Designing a minibinder against a Bacteroidota NERD domain-containing protein

A binder for this site has to cover greasy side chains that lie among charged ones. The target, a NERD domain-containing protein from Bacteroidota (possibly a single domain of it), presents a mostly helical surface where valine, leucine and tryptophan sit alongside lysine, arginine and a few acids. The chemical problem is to shield the nonpolar groups from water without stranding the polar groups beside them. All the structures and binding effects described here are computed, and none is measured.

The target sequence is: MTFQEKNLQFDFDKNHWTYLLKFDGARDYKNASANLQNTKGVDISGILNKNSLVLMEVKDYRGHRIKNKPKFTDGQEALWLTTAHKFKDTISVIVGAARNSTHEKETFQSYLEFLKNEGRELVFILWLEQDTPLAKKNRKVKSDRQEYVLQQKLKRSLKWLTTKVKIIDKSTNLFSKSLSVTYI

The starting design, a 65-residue minibinder, is: SEEELTDALERAAKSGKSSRIVRAGLAYFAESSISFSRFFRIFYRVAKEETKDEDLIDFLERIVS

In silico complex, binder last:
């Protein structure tokens, strides 16, 4: 199954992934979020190996480093803050839509089953593509530190839900056996 | 009933882990007819009384506001 987000193509192996949804495009998401003020969902959702509910937000900042620089500082535009809100809002939408779903009924009911069941995992993924720090060693060290701080803030804000919170890109793809990602 | 939800959340709160409170609440919600609004109002009230998890409380407050 193939999804396109930004300038990325995500190719999911359906032998491993079930109930794949372009979450922010789903009819039941739109209906549920219309009744909730300022609600935003993640980009992609799915169940991996019948064990993990994976919720994925995709950010492609390649070629836009200067425009997106404020998102790596503290403030209202902080990437960790806005991403945490999207993950949390996704949880509330799943709960609401599982009760009132008419279009993706089995999908949202399966998602709720994974949220309530201690034997299942909840995994938050920020898929973050950035320009490679090419010129100098200190640029790479600074970039690695920024991503580490981002991940720690995101993990702390979501610990009440799960500890499975990761920032990855094409080169660090945790799902490489069942998910192929190509630049468009 | 709303009393049953309250009791389930309070029991889960004794674990000291907010993730267990969330799972207990969702398990009740999935098997009951309680409305979305009433569910989260009760959840918010219990979380405020039984936890110090500011991230959970802030999340619930935003939903019930």
């Amino acid at each position: 199954m193939t999804f396109q987000e930004k300038n990325l193509q995500f190719d999911f192996d359906k032998n491993h992934w079930t109930y794949l949804l372009k979450f922010d495009g789903a009819r039941d998401y739109k209906n549920a979020s219309a009744n909730l003020q300022n609600t935003k969902g993640v980009d992609i959702s799915g169940i991996l190996n019948k064990n993990s509910l994976v919720l994925m937000e995709v950010k492609d900042y390649r070629g836009h480093r200067i425009k997106n620089k404020p998102k790596f500082t503290d403030g209202q535009e902080a990437l960790w803050l806005t991403t945490a809100h999207k993950f949390k809002d996704t949880i509330s939408v799943i709960v609401g839509a599982a009760r009132n779903s008419t279009h993706e009924k089995e999908t949202f009911q399966s998602y709720l089953e994974f949220l309530k069941n201690e034997g299942r995992e909840l995994v938050f993924i920020l898929w973050l593509e950035q320009d490679t720090p090419l010129a100098k060693k200190n640029r790479k060290v600074k970039s690695d530190r920024q991503e580490y701080v981002l991940q720690q803030k995101l993990k702390r804000s979501l610990k009440w839900l799960t500890t499975k919170v990761k920032i990855i890109d094409k080169s660090t793809n945790l799902f490489s056996k069942s998910l192929s990602v190509t630049y468009i | 009933s709303e009393e049953e939800l309250t009791d389930a959340l309070e029991r889960a709160a004794k674990s000291g882990k907010s993730s267990r409170i969330v799972r207990a609440g969702l398990a009740y919600f999935a098997e009951s007819s309680i409305s979305f609004s009433r569910f989260f109002r009760i959840f918010y009230r219990v979380a405020k009384e039984e936890t110090k998890d500011e991230d959970l409380i802030d999340f619930l407050e935003r939903i019930v506001s």

In the starting model, the binder's helix 2 runs from the target's W160, past L112, L115 and K116, to V95 and R99. Helix 3 lays F36 and F40 against the target's V95, while helix 4 meets W160 from another side and extends to K88, D89 and S92. Each candidate is made from the working design, the best so far, and compared with it. Mutations always refer to binder residues.

The first candidate is D55S+L56A, and predicted binding is greatly reduced. In the working design, L56 of helix 4 rests against the target's W160, while D55 only grazes K88, R156, S157 and W160. The mutant has no reliable docked arrangement, so its contacts cannot be read. Alanine offers an indole ring much less surface than leucine, and serine gives up a negative charge near basic target residues. Either loss could matter, and this pair cannot separate them.

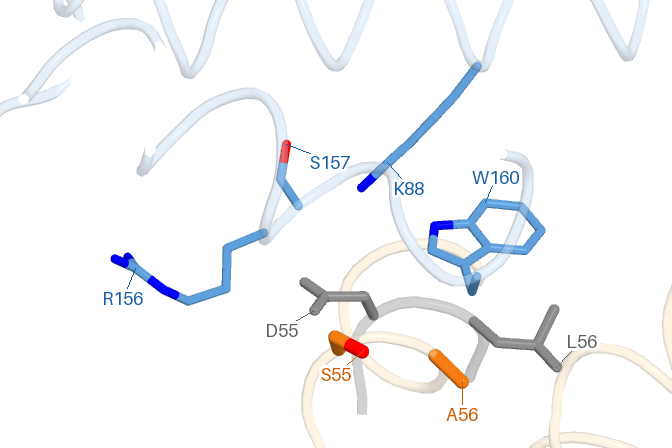
D55S+L56A near the target's K88, R156, S157 and W160, with old side chains in gray, new ones in orange and target residues in blue. These views use one predicted model apiece and draw its polar contacts as dashes; the description keeps to bonds found in a majority of the models.

F59L is predicted to be strongly deleterious. F59, also on helix 4, lies against the target's K88 and W160, and with leucine in its place the binder cannot be positioned with confidence. Leucine is still hydrophobic, but it is smaller and has no flat face. The likely lesson is that this position needs the reach and shape of a ring as well as its greasiness.

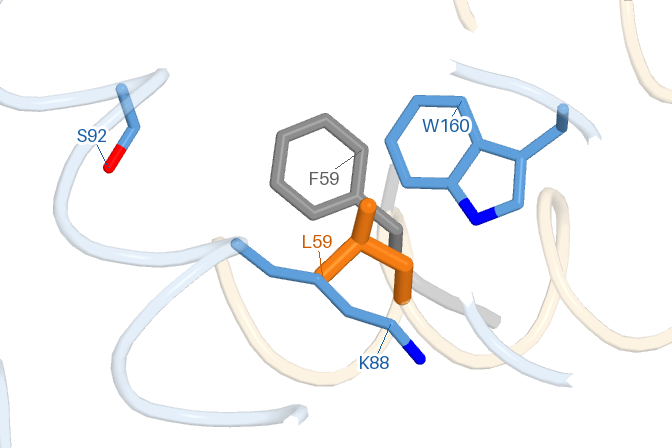
F59L overlaid on the earlier design's pose, with the target's K88, S92 and W160.

With D53M, predicted affinity falls sharply. D53 sits in the loop before helix 4 and makes only glancing contact with the target's W160, and the methionine variant yields no dependable complex. So small a contact does not explain the result. Aspartates just ahead of a helix often stabilize its first turn, so the damage may lie within the binder.

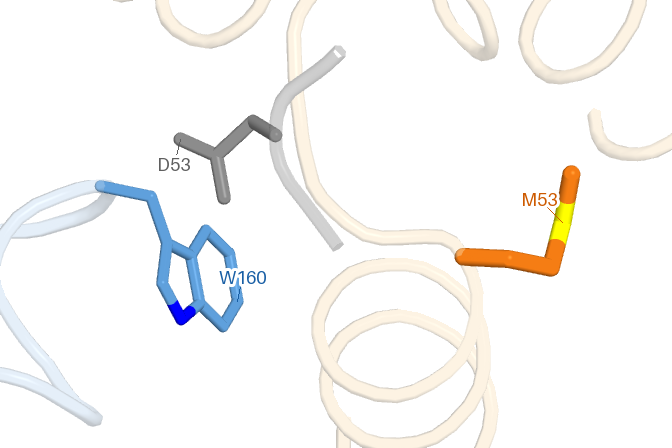
D53M overlaid on the earlier design's pose, beside the target's W160.

F29Y outperforms the working design in silico by a wide margin. F29, on helix 2, nestles against the target's V95, R99 and L112, and its backbone forms a hydrogen bond with R99. Tyrosine keeps all of this and adds a hydrogen bond to the backbone of V95. The two side chains differ only by a hydroxyl, which probably helps because it finds a polar partner while the ring stays seated. F29Y is carried forward into the working design.

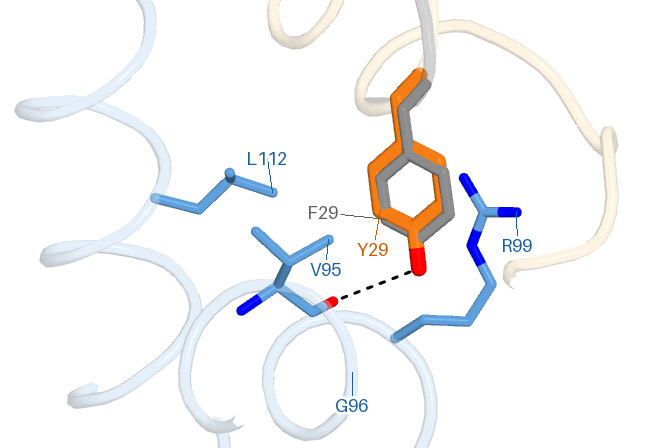
F29Y with the target's V95, G96, R99 and L112.

The candidate V22F+I63V underperforms in silico. V22 of helix 2 contacts the target's W160, and phenylalanine extends that contact to I91 and L161. At position 63 in helix 4, both isoleucine and valine only brush the target's S92. Elsewhere, the binder's R62 gains contact with H85 but loses a hydrogen bond to the backbone of N38, while Y29 parts from L112 and A30 from K116. The new packing may come at the expense of the far end of helix 2, though either mutation could be responsible.

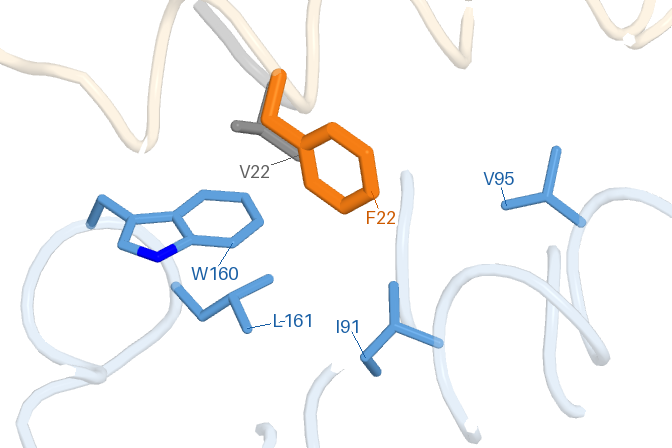
V22F with the target's I91, V95, W160 and L161.

For A27W, predicted binding is much reduced. A27 of helix 2 scarcely reaches the target's K116, whereas tryptophan lies right against it. In exchange, the binder's R23 loses its own packing with K116, and Y29 loses L112. An indole can be a good partner for lysine, but here it seems to disturb neighbors that already fit.

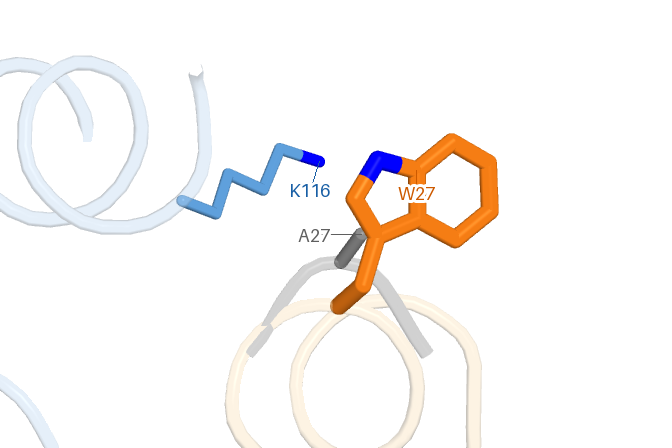
A27W beside the target's K116.

R62Y brings a large fall in predicted affinity. In the working design, R62 of helix 4 forms a salt bridge with the target's D89 and a hydrogen bond to the backbone of N38. Tyrosine makes only marginal contact with either. Its hydroxyl can donate a hydrogen bond, but the rigid, neutral side chain is presumably a poor substitute for a flexible cation facing a carboxylate.

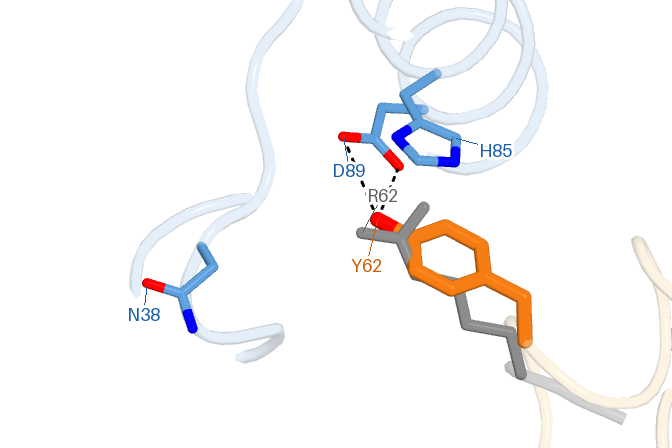
R62Y with the target's N38, H85 and D89.

R23Q+F59A is predicted to be highly deleterious. R23 of helix 2 lies along the target's K116, N117 and E118 and forms hydrogen bonds to the backbone of L115 and N117, while F59 covers K88 and W160. No trustworthy complex emerges without them. Glutamine is shorter than arginine and uncharged, and alanine removes the ring altogether. Since F59L was already very costly, position 59 could account for the result, leaving the effect of R23Q unknown.

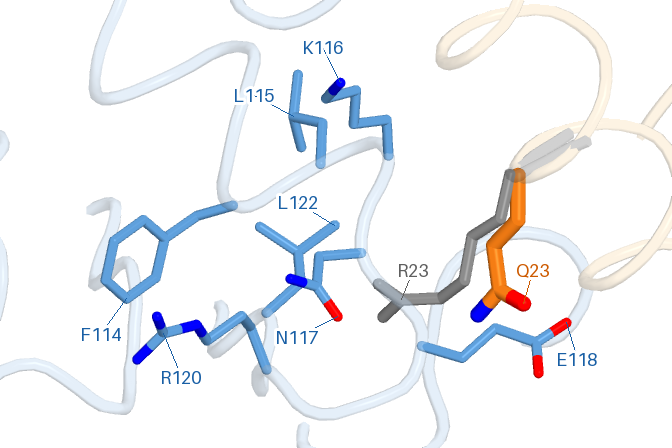
R23Q overlaid on the earlier design's pose, with target residues including L115, K116, N117 and E118.

F40W underperforms badly in silico. F40 of helix 3 sits against the target's V95. Tryptophan keeps that contact and also reaches S92, but the binder's Y29 again comes away from L112. Because both binder residues lean on V95, a larger ring at position 40 may shift how Y29 is seated. Touching more of the target is no guarantee of a better fit.

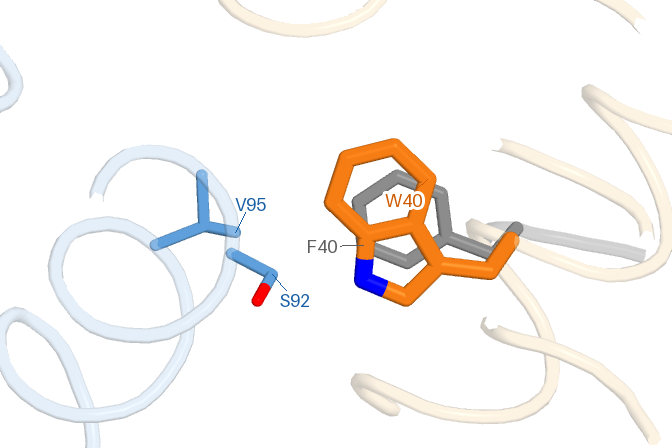
F40W with the target's S92 and V95.

With S33E, predicted binding is severely reduced. S33 lies in the loop between helices 2 and 3, only skimming the target's R99, and the glutamate variant has no convincing bound arrangement. An acid near an arginine looks attractive, and the contacts do not explain the loss. The flanking S32 and I34 both hold R99 through backbone hydrogen bonds, so one possibility is that glutamate unsettles the shape of this loop.

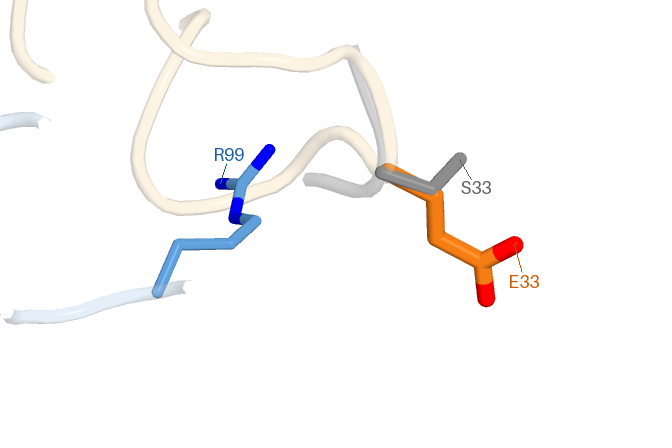
S33E overlaid on the earlier design's pose, beside the target's R99.

Predicted affinity falls steeply with F36I. F36 of helix 3 covers the target's V95 and G96, and isoleucine contacts the same residues. The differences appear elsewhere: the binder's F40 picks up S92, but Y29 loses both its hydrogen bond to V95 and its packing on L112, and S19 loses its backbone hydrogen bond with W160. Glycine leaves a shallow spot on a helix that a flat ring can cover closely. A branched side chain may sit there differently enough to shift the whole binder.

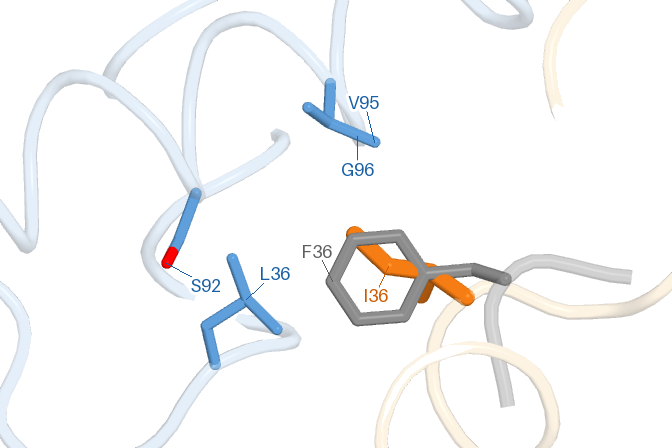
F36I with the target's L36, S92, V95 and G96.

For S19Q+S33D, predicted binding is improved. S19, near the start of helix 2, shares a backbone-to-backbone hydrogen bond with the target's W160. Glutamine preserves it, adds a hydrogen bond to the backbone of K159, and packs against W160 and L161. D33, like the serine before it, has little contact with R99. The visible gains are at position 19, but neither mutation is tested alone, and aspartate could contribute through charge or loop shape. Its presence here also suggests that negative charge alone was not the trouble with S33E. Both mutations join F29Y in the working design.

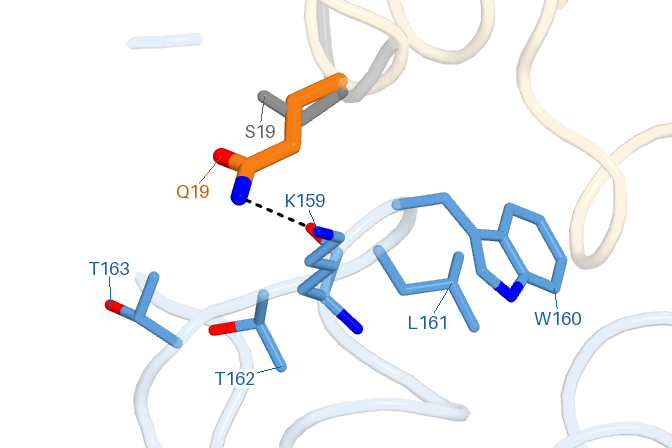
S19Q with the target's K159, W160, L161, T162 and T163.

R23E+A27L underperforms heavily in silico. In the working design, R23 rests on the target's K116 and E118, and A27 is just within reach of K116. The mutant cannot be docked with any certainty. Reversing the charge at position 23 could repel E118, while leucine adds bulk where tryptophan was poorly tolerated. Both explanations are plausible, and they may act together.

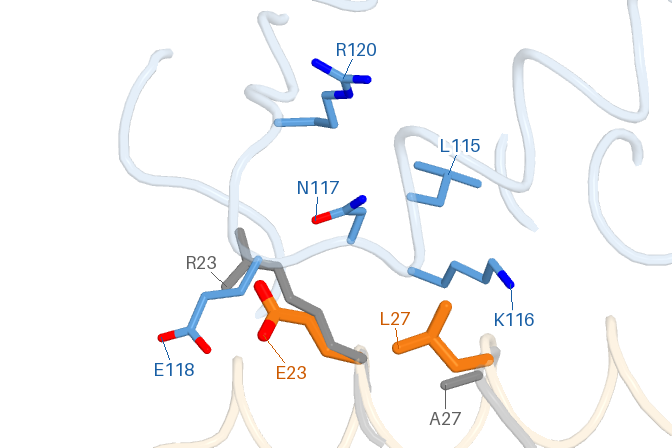
R23E+A27L overlaid on the earlier design's pose, with the target's L115, K116, N117, E118 and R120.

V22F+A27K is predicted to be deleterious. F22 once more spreads from the target's W160 to I91 and L161, while K27 has hardly more to do with K116 than alanine had. The binder's Y29 loses L112, and its E31 loses a salt bridge with K116. The new lysine might compete for E31 or repel K116, but the phenylalanine is also a suspect.

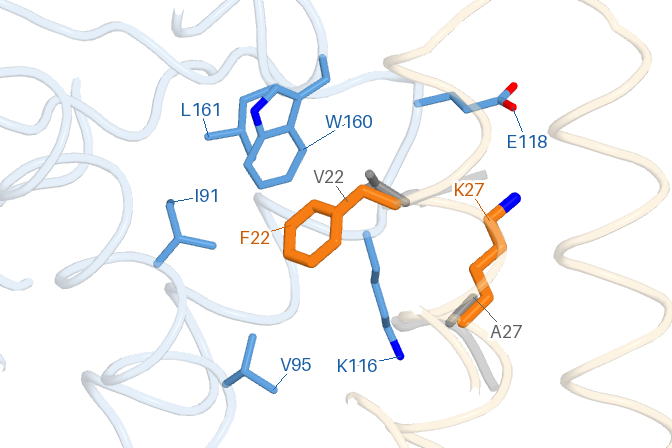
V22F+A27K with the target's I91, V95, K116, E118, W160 and L161.

With V22F alone, predicted affinity falls. The ring makes the same contacts with the target's I91, W160 and L161, while the binder's Y29 loses its hydrogen bond to V95 and its packing on L112, and I63 loses S92. This isolates a cost that could also explain both earlier pairs containing V22F. Phenylalanine probably acts as a wedge, gaining local surface while loosening the interface farther along.

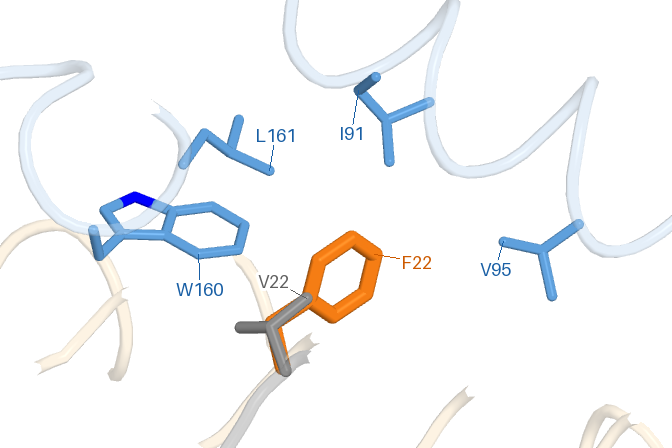
V22F with the target's I91, V95, W160 and L161.

R62L is predicted to be very deleterious. Leucine cannot reproduce the salt bridge between R62 and the target's D89, and the modelled complex becomes unreliable. With both an aromatic and an aliphatic replacement faring poorly, the simplest inference is that this position needs a long, positively charged side chain.

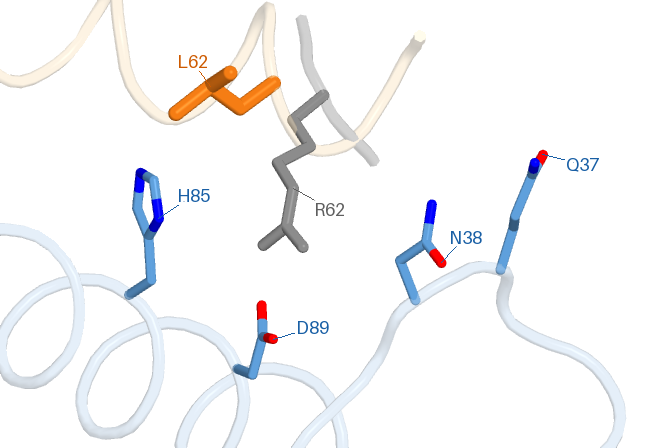
R62L overlaid on the earlier design's pose, with the target's Q37, N38, H85 and D89.

The candidate A27K+S37D underperforms in silico. K27 again only grazes the target's K116, and position 37 in helix 3 has no consistent target contact as either serine or aspartate. The binder's A30 gains contact with L112, but R23 loses K116, and L26 loses V95 and L112. Helix 2 appears to have shifted, although the contacts do not reveal which mutation moves it.

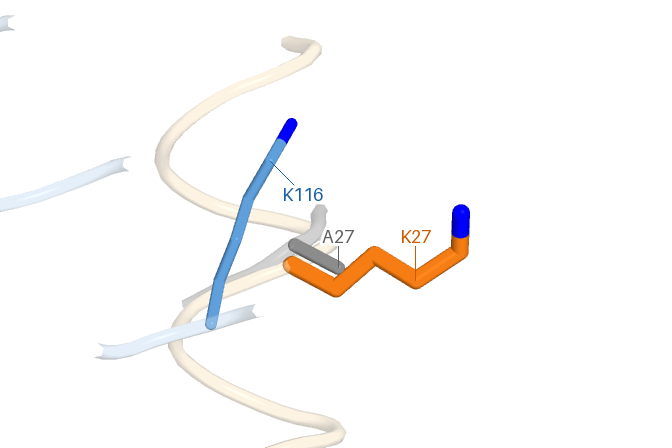
A27K beside the target's K116.

With D53S, predicted binding is reduced. Serine, like aspartate, makes only slight contact with the target's W160, so the contacts offer no explanation. The loss is smaller than for D53M, although that was judged against an earlier working design. This would fit a structural role at the start of helix 4, which a small polar residue can partly fill, or some benefit from the negative charge.

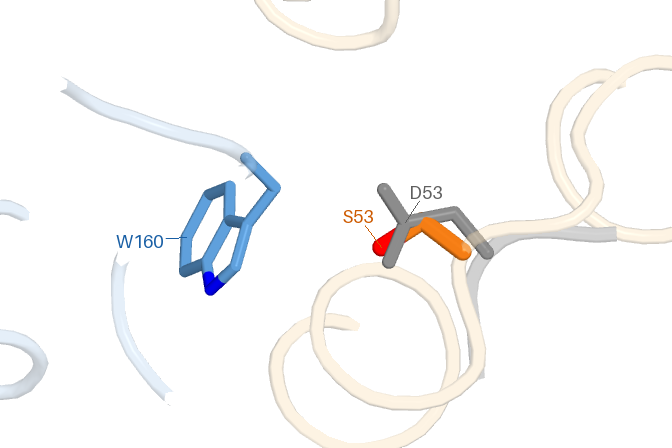
D53S beside the target's W160.

The best design overall is the one carrying S19Q+F29Y+S33D. It outperforms the starting design in silico by a large margin, and its interface is predicted with confidence.

Its sequence is: SEEELTDALERAAKSGKSQRIVRAGLAYYAESDISFSRFFRIFYRVAKEETKDEDLIDFLERIVS

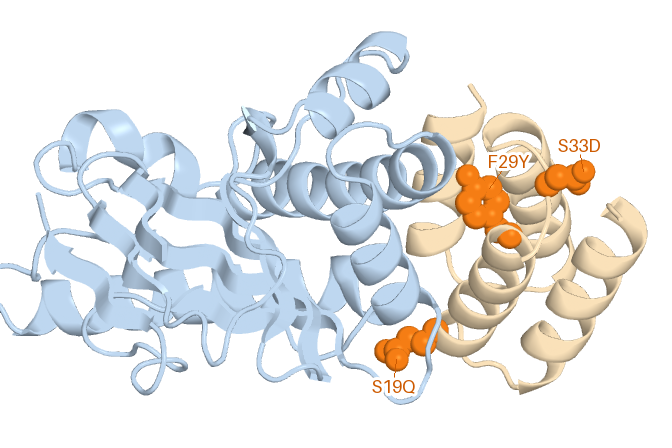
The whole final complex, with the target in pale blue, the binder in pale orange and side chains that differ from the start as orange spheres.

The predictions favor a binder that covers two hydrophobic patches closely. Around the target's W160, they favor a compact V22 and an aromatic F59, supported by S18, L56 and a Q19 that also reaches the backbone of K159. Around the target's V95, they favor phenylalanine at binder positions 36 and 40 and tyrosine at 29, whose hydroxyl can bond to the target backbone. The binder's L26, never varied here, links V95 to L112, L115 and K116.

At the polar rim, the predictions favor arginine at position 62 facing the target's D89, and aspartate at 53 in the loop before helix 4. The best design also keeps R23 beside the target's E118, E31 paired with K116, and the backbone of S32 and I34 holding R99. The evidence for Q19, R23, D33, D55 and L56 comes only from paired mutations and is less certain.

The changes to avoid, according to these predictions, are extra bulk at positions 22, 27 and 40, aliphatic replacements for the rings at 36 and 59, glutamate at 33, and loss of the arginine at 62 or the aspartate at 53. Several poorer candidates gain a local contact while Y29 slips away from the target's L112, so a new contact is best judged by what happens to the rest of the interface.